Researcher: The target is restriction subunit R of a gammaproteobacterial type I restriction-modification system, possibly just one domain of it: MAVNKHAQAYYGVFKKELPEVFVVKDVQVQDKWTKLAFDVDNIIVKAVAENSLNPQDIEKVVKTSLLPLLFTACREIGAGMNQVNRIVETIIQILRVGLMKS

The starting nanobody, numbered sequentially along its chain, is: QVQLVESGGGVVQAGGSLRLSCAASGSLSNNYVVAWYRQAPGNVRRLVAAINLRDGATNYEDSVRGRFTISRDNAENTVSLQMNSLKPEDTAIYYCNVKEYRGPFGLRNLSWGQGTQVTVSS

In silico complex, binder last:
Amino acid sequence: MAVNKHAQAYYGVFKKELPEVFVVKDVQVQDKWTKLAFDVDNIIVKAVAENSLNPQDIEKVVKTSLLPLLFTACREIGAGMNQVNRIVETIIQILRVGLMKS
Amino acid sequence: QVQLVESGGGVVQAGGSLRLSCAASGSLSNNYVVAWYRQAPGNVRRLVAAINLRDGATNYEDSVRGRFTISRDNAENTVSLQMNSLKPEDTAIYYCNVKEYRGPFGLRNLSWGQGTQVTVSS
């Protein structure tokens, strides 16, 4: 299956912001965060499709949807809301760049 | 809850070896990842090596790969870092760290040791 470049970018954000998760190679953990990256991409694709007329609504919908998703994963590993917010804001910046090109 | 005590630090000439040990106050669970970090003066703390106690899988910083070996000694309830071919740039305070698996997303920090100084003179 071809690697999704958008999901790959989100996985990169997780590795950068949560380096302690990836301190050892663990395929099961890596697979779980990869699936989370695809879930993020699915949320963004859906938000873009449903709100194409107002880019500011896209960002609001994405942020509102990502917070509970990422909080669940981050709470398990003991990451705080500051880390969750940094991940969300970095993903929003990636989205902004993509929206400006379209 | 887990208390960690590092030992084995000291001063050694370049090319020499040291063995660091990390002793835990309780049993080291197979659900733990034990890591060594180091911090040189004026720098951030960086990962050196880690071992997953469930399956023995390891990870090493590129600059130490082939020179350092992390291992578990079940009889001593310790994790050790064998440091060979030491260089002046290995000079740092070395810290032991334990992380614990808490669910499918992986690890959270459980404990840090106090640190042990390693000094490599030329």

How does it sit?

Modeller: Structures and binding outcomes here are all computed, not measured. The binder's V33 in CDR1, framework L47, and N52 and N59 in CDR2 gather around target V23 and V24, while framework Y37 hydrogen-bonds to target E20. CDR3 reaches from target E20 and D26 across to the helices carrying W33 and E76.

Researcher: The first step is F105->V in CDR3. The phenylalanine lies against target K32, W33, L36, A73 and E76, with backbone hydrogen bonds to W33 and E76.

Modeller: Computed binding drops sharply, and no reliable pose emerges. Valine is probably too short to fill the space between those helices. The starting design stays.

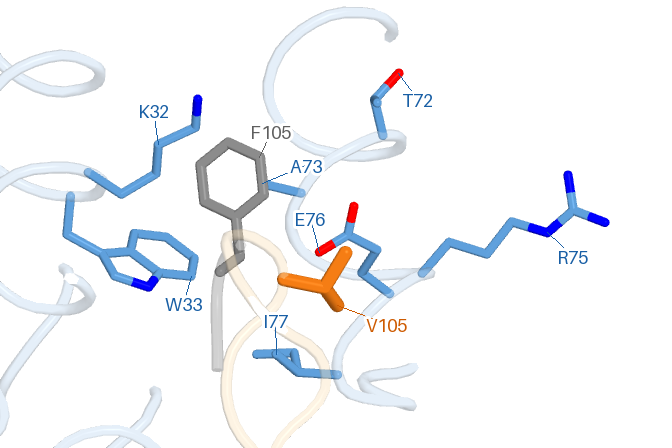
F105->V overlaid on the earlier pose near target W33, A73 and E76, with the old side chain gray, the new one orange and target residues blue. Dashes in these pictures mark polar contacts in a single prediction; some don't hold up in repeat predictions, and the text doesn't count them.

Researcher: What about P104->E + F105->Y? The neighboring proline rests on target K32 and E76.

Modeller: The calculation favors the pair, which becomes the running best. E104 makes a backbone hydrogen bond to target E76, and Y105 keeps most of the ring contacts. Binder R108 and N109 gain contacts with target E76 and I77. A better-seated loop may be the reason, but neither change can be credited alone.

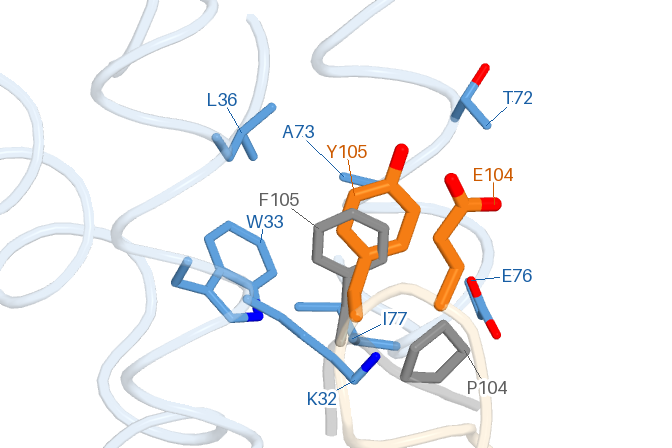
P104->E + F105->Y beside target K32, W33 and E76.

Researcher: Next is A50->L + N52->M in CDR2, where the old residues touch target V23 and V24, respectively.

Modeller: This is strongly disfavored by the calculation, with no dependable pose, and is dropped. Leucine may crowd a spot sized for alanine, though methionine could also be responsible.

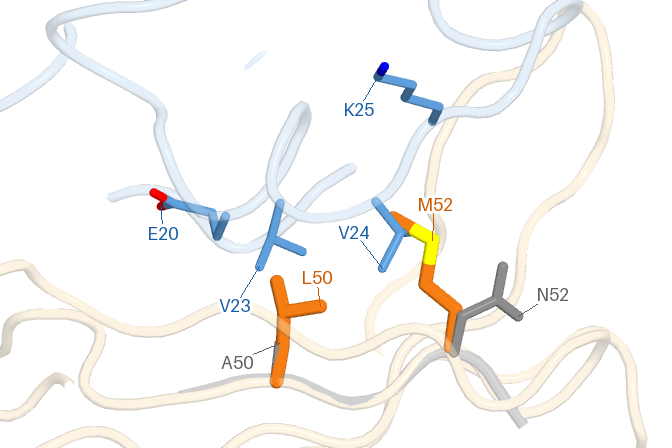
A50->L + N52->M overlaid on the earlier pose near target V23 and V24.

Researcher: And N52->Y alone, replacing that asparagine against target V24?

Modeller: Computed binding goes far down, so N52 stays. The tyrosine touches target V23 and V24, but binder R54 loses its salt bridge to target D26, and L47 leaves target V23. Fitting the ring here seems to cost neighboring contacts.

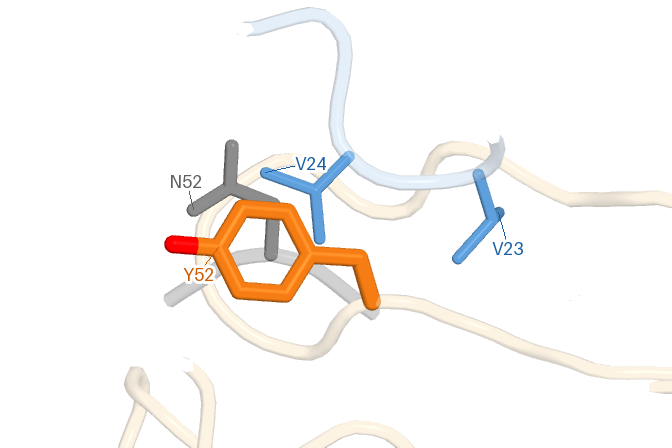
N52->Y beside target V23 and V24.

Researcher: Consider Y101->W + E104->V in CDR3. Y101 lies against target D26 and V29, and E104 has its backbone bond to target E76.

Modeller: The calculation heavily disfavors it and gives no trustworthy pose. Tryptophan may be too bulky, or branched valine may strain the loop. Neither is kept.

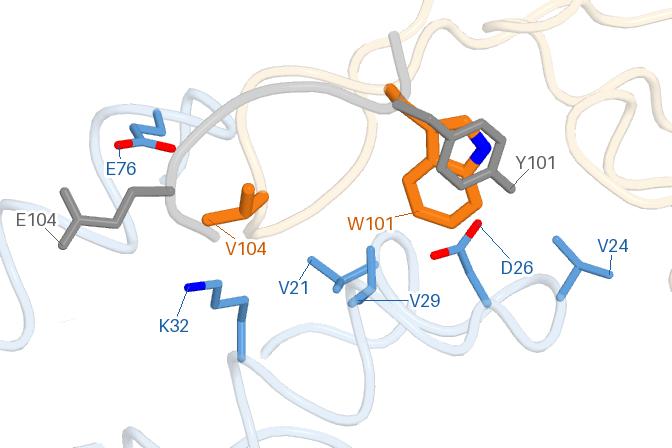
Y101->W + E104->V near target D26, V29 and E76.

Researcher: How about Y101->G + R102->K + Y105->R? Besides Y101's contacts, R102 grazes target E76, and Y105 sits against target W33, L36, A73 and E76.

Modeller: Computed binding falls steeply, the pose is uncertain, and the running best stands. Putting a charge on a largely nonpolar patch in place of the ring at 105 is a plausible cause, but glycine could also loosen the loop.

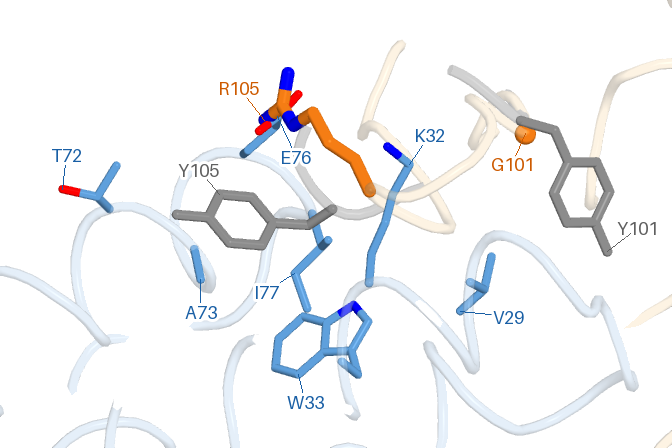
Y101->G and Y105->R overlaid on the earlier pose near target V29, W33 and E76.

Researcher: Then K99->I, at the base of CDR3? The lysine lies along target E20 and hydrogen-bonds to the backbone of target I77.

Modeller: It is strongly disfavored by the calculation and has no settled pose, so lysine stays. Isoleucine lacks both the hydrogen-bonding tip and the positive charge that would suit this spot beside a glutamate.

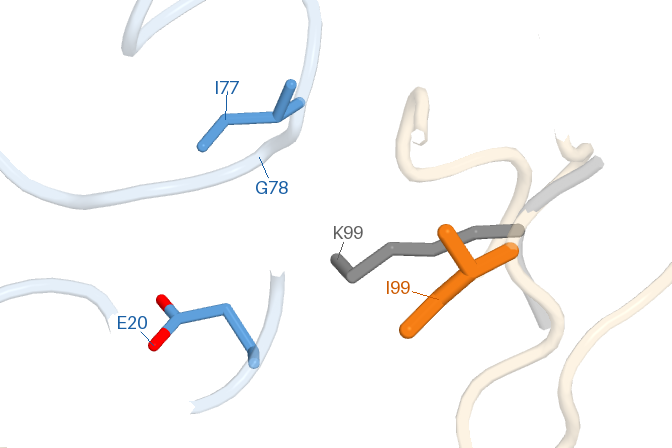
K99->I overlaid on the earlier pose near target E20, I77 and G78.

Researcher: Now Y101->T + Y105->F + N109->D. The tyrosines sit as before, and N109 in CDR3 touches target I77 and G78, with a backbone-to-backbone bond to E76.

Modeller: Computed binding goes up, making this the running best. T101 touches target V24 instead of D26 and V29, F105 stays against target W33, and D109 preserves the asparagine's contacts. Binder Y37 gains hydrogen bonds to target E20 and the G78 backbone. A smaller residue at 101 may let the binder settle differently, though the three changes are not separated.

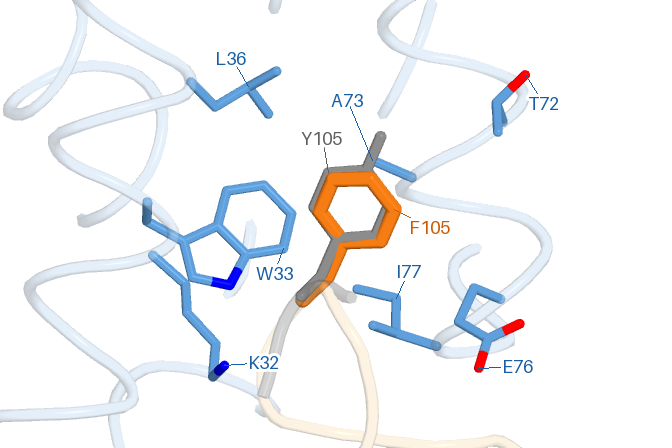
Y105->F among target W33, A73 and E76.

Researcher: What of I51->L + A57->L + K99->R? In CDR2, I51 brushes target V23, and A57 brushes V23 and K25. K99 now touches target E20 and I77 and bonds to the I77 and G78 backbone.

Modeller: The calculation disfavors this by a wide margin, and it is discarded. R99 keeps the backbone bonds and forms a salt bridge with target E20. L57 meets target K25, while L51 has no lasting contact. However, binder Y37 and N59 lose their bonds to the target backbone, and R46 leaves target N82, which may outweigh the gains.

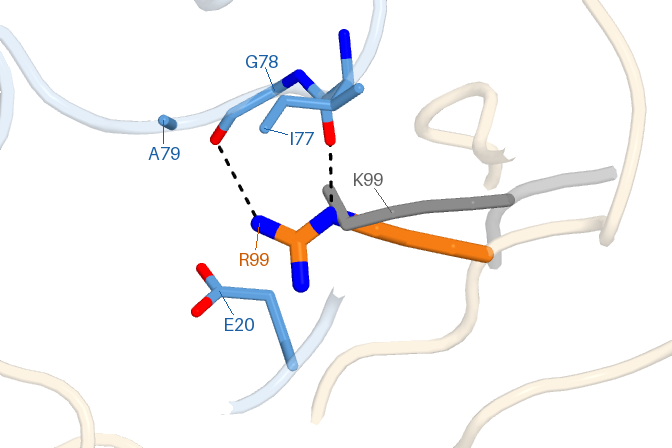
K99->R beside target E20, I77 and G78.

Researcher: Take N59->Y + L107->Y. N59 touches target P19 and V23 and hydrogen-bonds to the P19 backbone. L107, in CDR3, nestles against target E20, V21 and I77.

Modeller: Computed binding goes down a long way, with no credible pose. Either ring could be too large for its place, and neither carries forward.

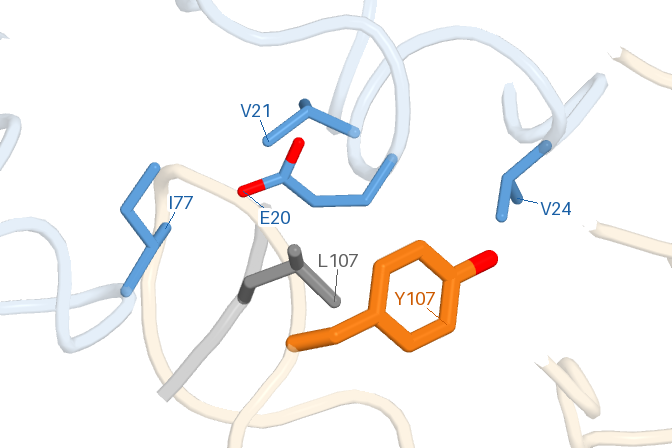
L107->Y near target E20, V21 and I77.

Researcher: What does N52->Y do on the current running best? Here the asparagine touches target V23 and bonds to its backbone.

Modeller: This time the calculation favors it, and it joins the running best. Y52 lies across target V23, V24 and D26 and hydrogen-bonds to D26. Binder R54 gains the salt bridge to D26, and F105 reaches target T72. Previously Y101 occupied the space by D26, so the smaller T101 may have made room. That is an inference, but the same change clearly depends on its surroundings.

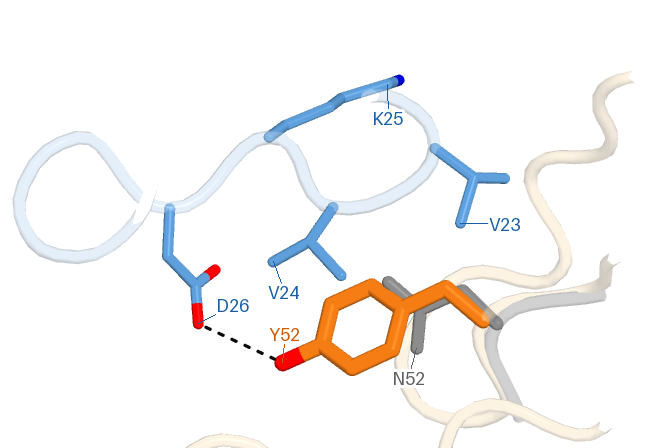
N52->Y beside target V23, V24 and D26.

Researcher: And E104->P + F105->Y? E104 is now near the like-charged target E76, and F105 rests on target W33, T72, A73 and E76.

Modeller: Computed binding is essentially unchanged, so the running best holds. P104 only skims target K32 and E76, and Y105 matches the phenylalanine's contacts. Removing the apparent repulsion brings no evident gain.

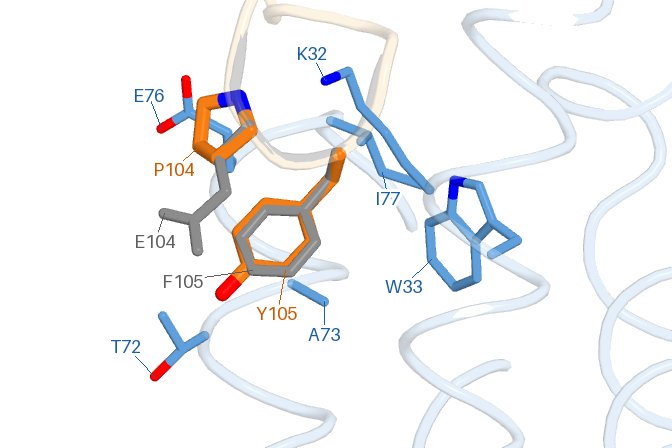
E104->P + F105->Y near target K32, W33 and E76.

Researcher: Next, R54->D + K99->R + D109->P. R54, in CDR2, pairs with target D26, K99 holds the target's I77 and G78 backbone, and D109 touches target G78 and bonds backbone to backbone with E76.

Modeller: The calculation strongly disfavors the set and finds no firm pose, so none is kept. Aspartate would repel target D26, and proline has no backbone NH to donate. Either could hurt, and the arginine's share is unknown.

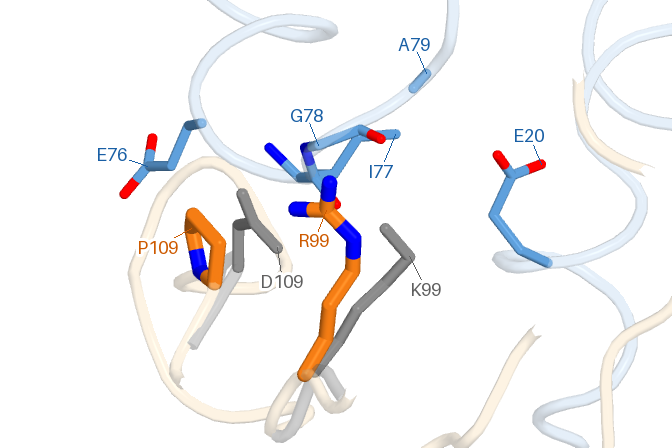
K99->R and D109->P overlaid on the earlier pose near target E20, E76 and G78.

Researcher: What about A50->Y + K99->G? Both old residues touch target E20, and the lysine has those backbone bonds.

Modeller: Computed binding plunges, without a reliable pose, and both are dropped. Glycine gives up the lysine's side-chain bonds, while tyrosine probably overfills the alanine's place.

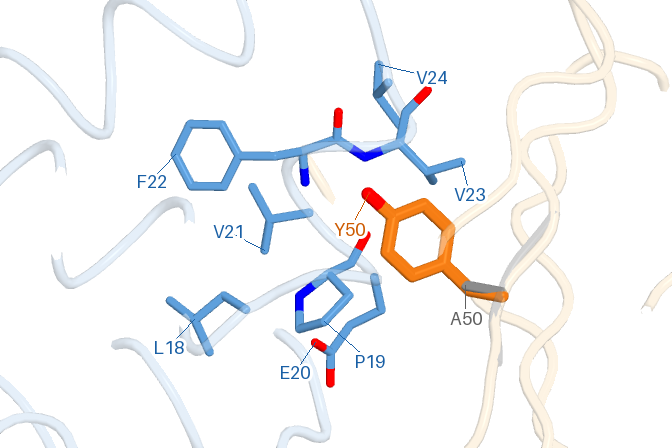
A50->Y overlaid on the earlier pose near target P19, E20 and V23.

Researcher: And F105->Y by itself, at the patch of target W33, T72, A73 and E76?

Modeller: The calculation rates it about level, and F105 stays. Tyrosine keeps the backbone bond to target W33 and all the packing except T72. The ring seems to matter and the hydroxyl little. Together with the earlier level result, this suggests 104 accepts proline or glutamate here.

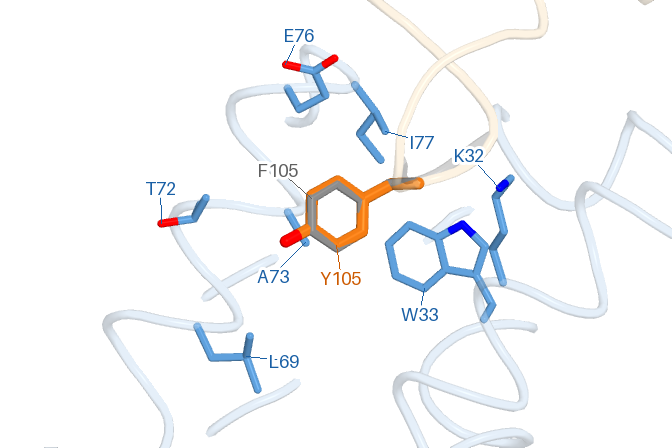
F105->Y among target W33, T72, A73 and E76.

Researcher: How does N59->L fare? The asparagine still touches target P19 and V23 and bonds to the P19 backbone.

Modeller: Computed binding goes down markedly, so N59 stays. The binder adopts a different pose, with L59 against target Y11, T34 and F38. Leucine's side chain cannot hydrogen-bond, which may remove an anchor for the previous arrangement.

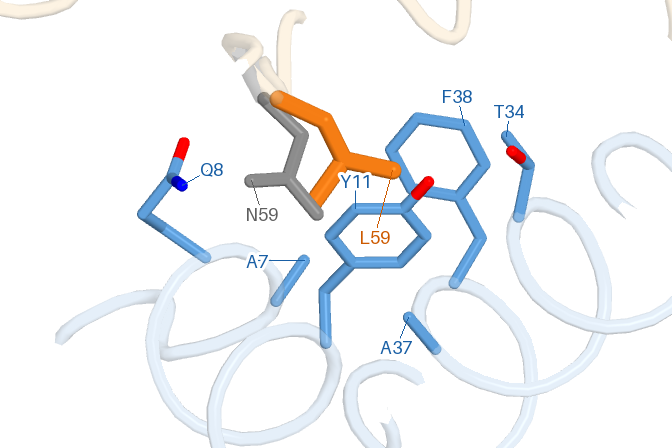
N59->L with the old binder overlaid on the new pose, near target Y11, T34 and F38.

Researcher: Which design comes out best overall?

Modeller: The one carrying N52->Y + Y101->T + P104->E + N109->D. Its computed binding is far above the start's, and its interface is confidently predicted: QVQLVESGGGVVQAGGSLRLSCAASGSLSNNYVVAWYRQAPGNVRRLVAAIYLRDGATNYEDSVRGRFTISRDNAENTVSLQMNSLKPEDTAIYYCNVKETRGEFGLRDLSWGQGTQVTVSS

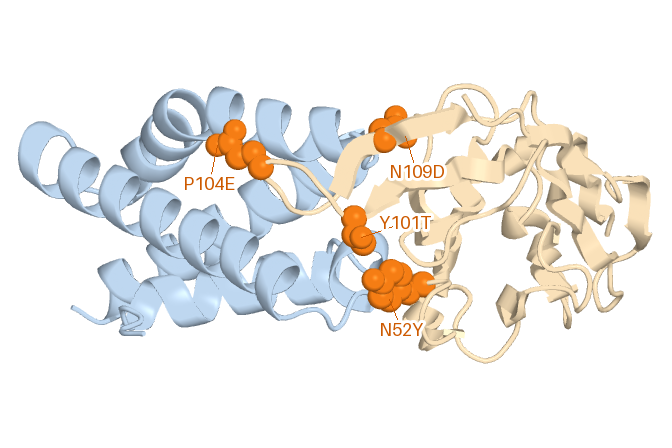
The whole final complex, with the target pale blue, the binder pale orange and side chains that differ from the start as orange spheres.

Researcher: So what does this target want from a binder?

Modeller: The predictions favor an aromatic ring, phenylalanine or tyrosine, at binder 105 against target W33, A73 and E76. They favor lysine at 99, beside target E20 and bonded to the I77 and G78 backbone, and asparagine at 59, bonded to the target's P19 backbone. Tyrosine at 52 suits target V23, V24 and D26 in the design with the small T101, where R54 supplies a positive partner for D26.

The favored design also keeps Y37 bonded to target E20, a small A50, an aliphatic L107 and the backbone bond from 109 to target E76, though none of these is tested alone. The predictions argue against valine at 105, nonpolar replacements at 59 or 99, and tyrosine at 52 in the design that retains Y101. Less certainly, since they come in combinations, they disfavor extra bulk at 50 or 107, an acid at 54 and proline at 109.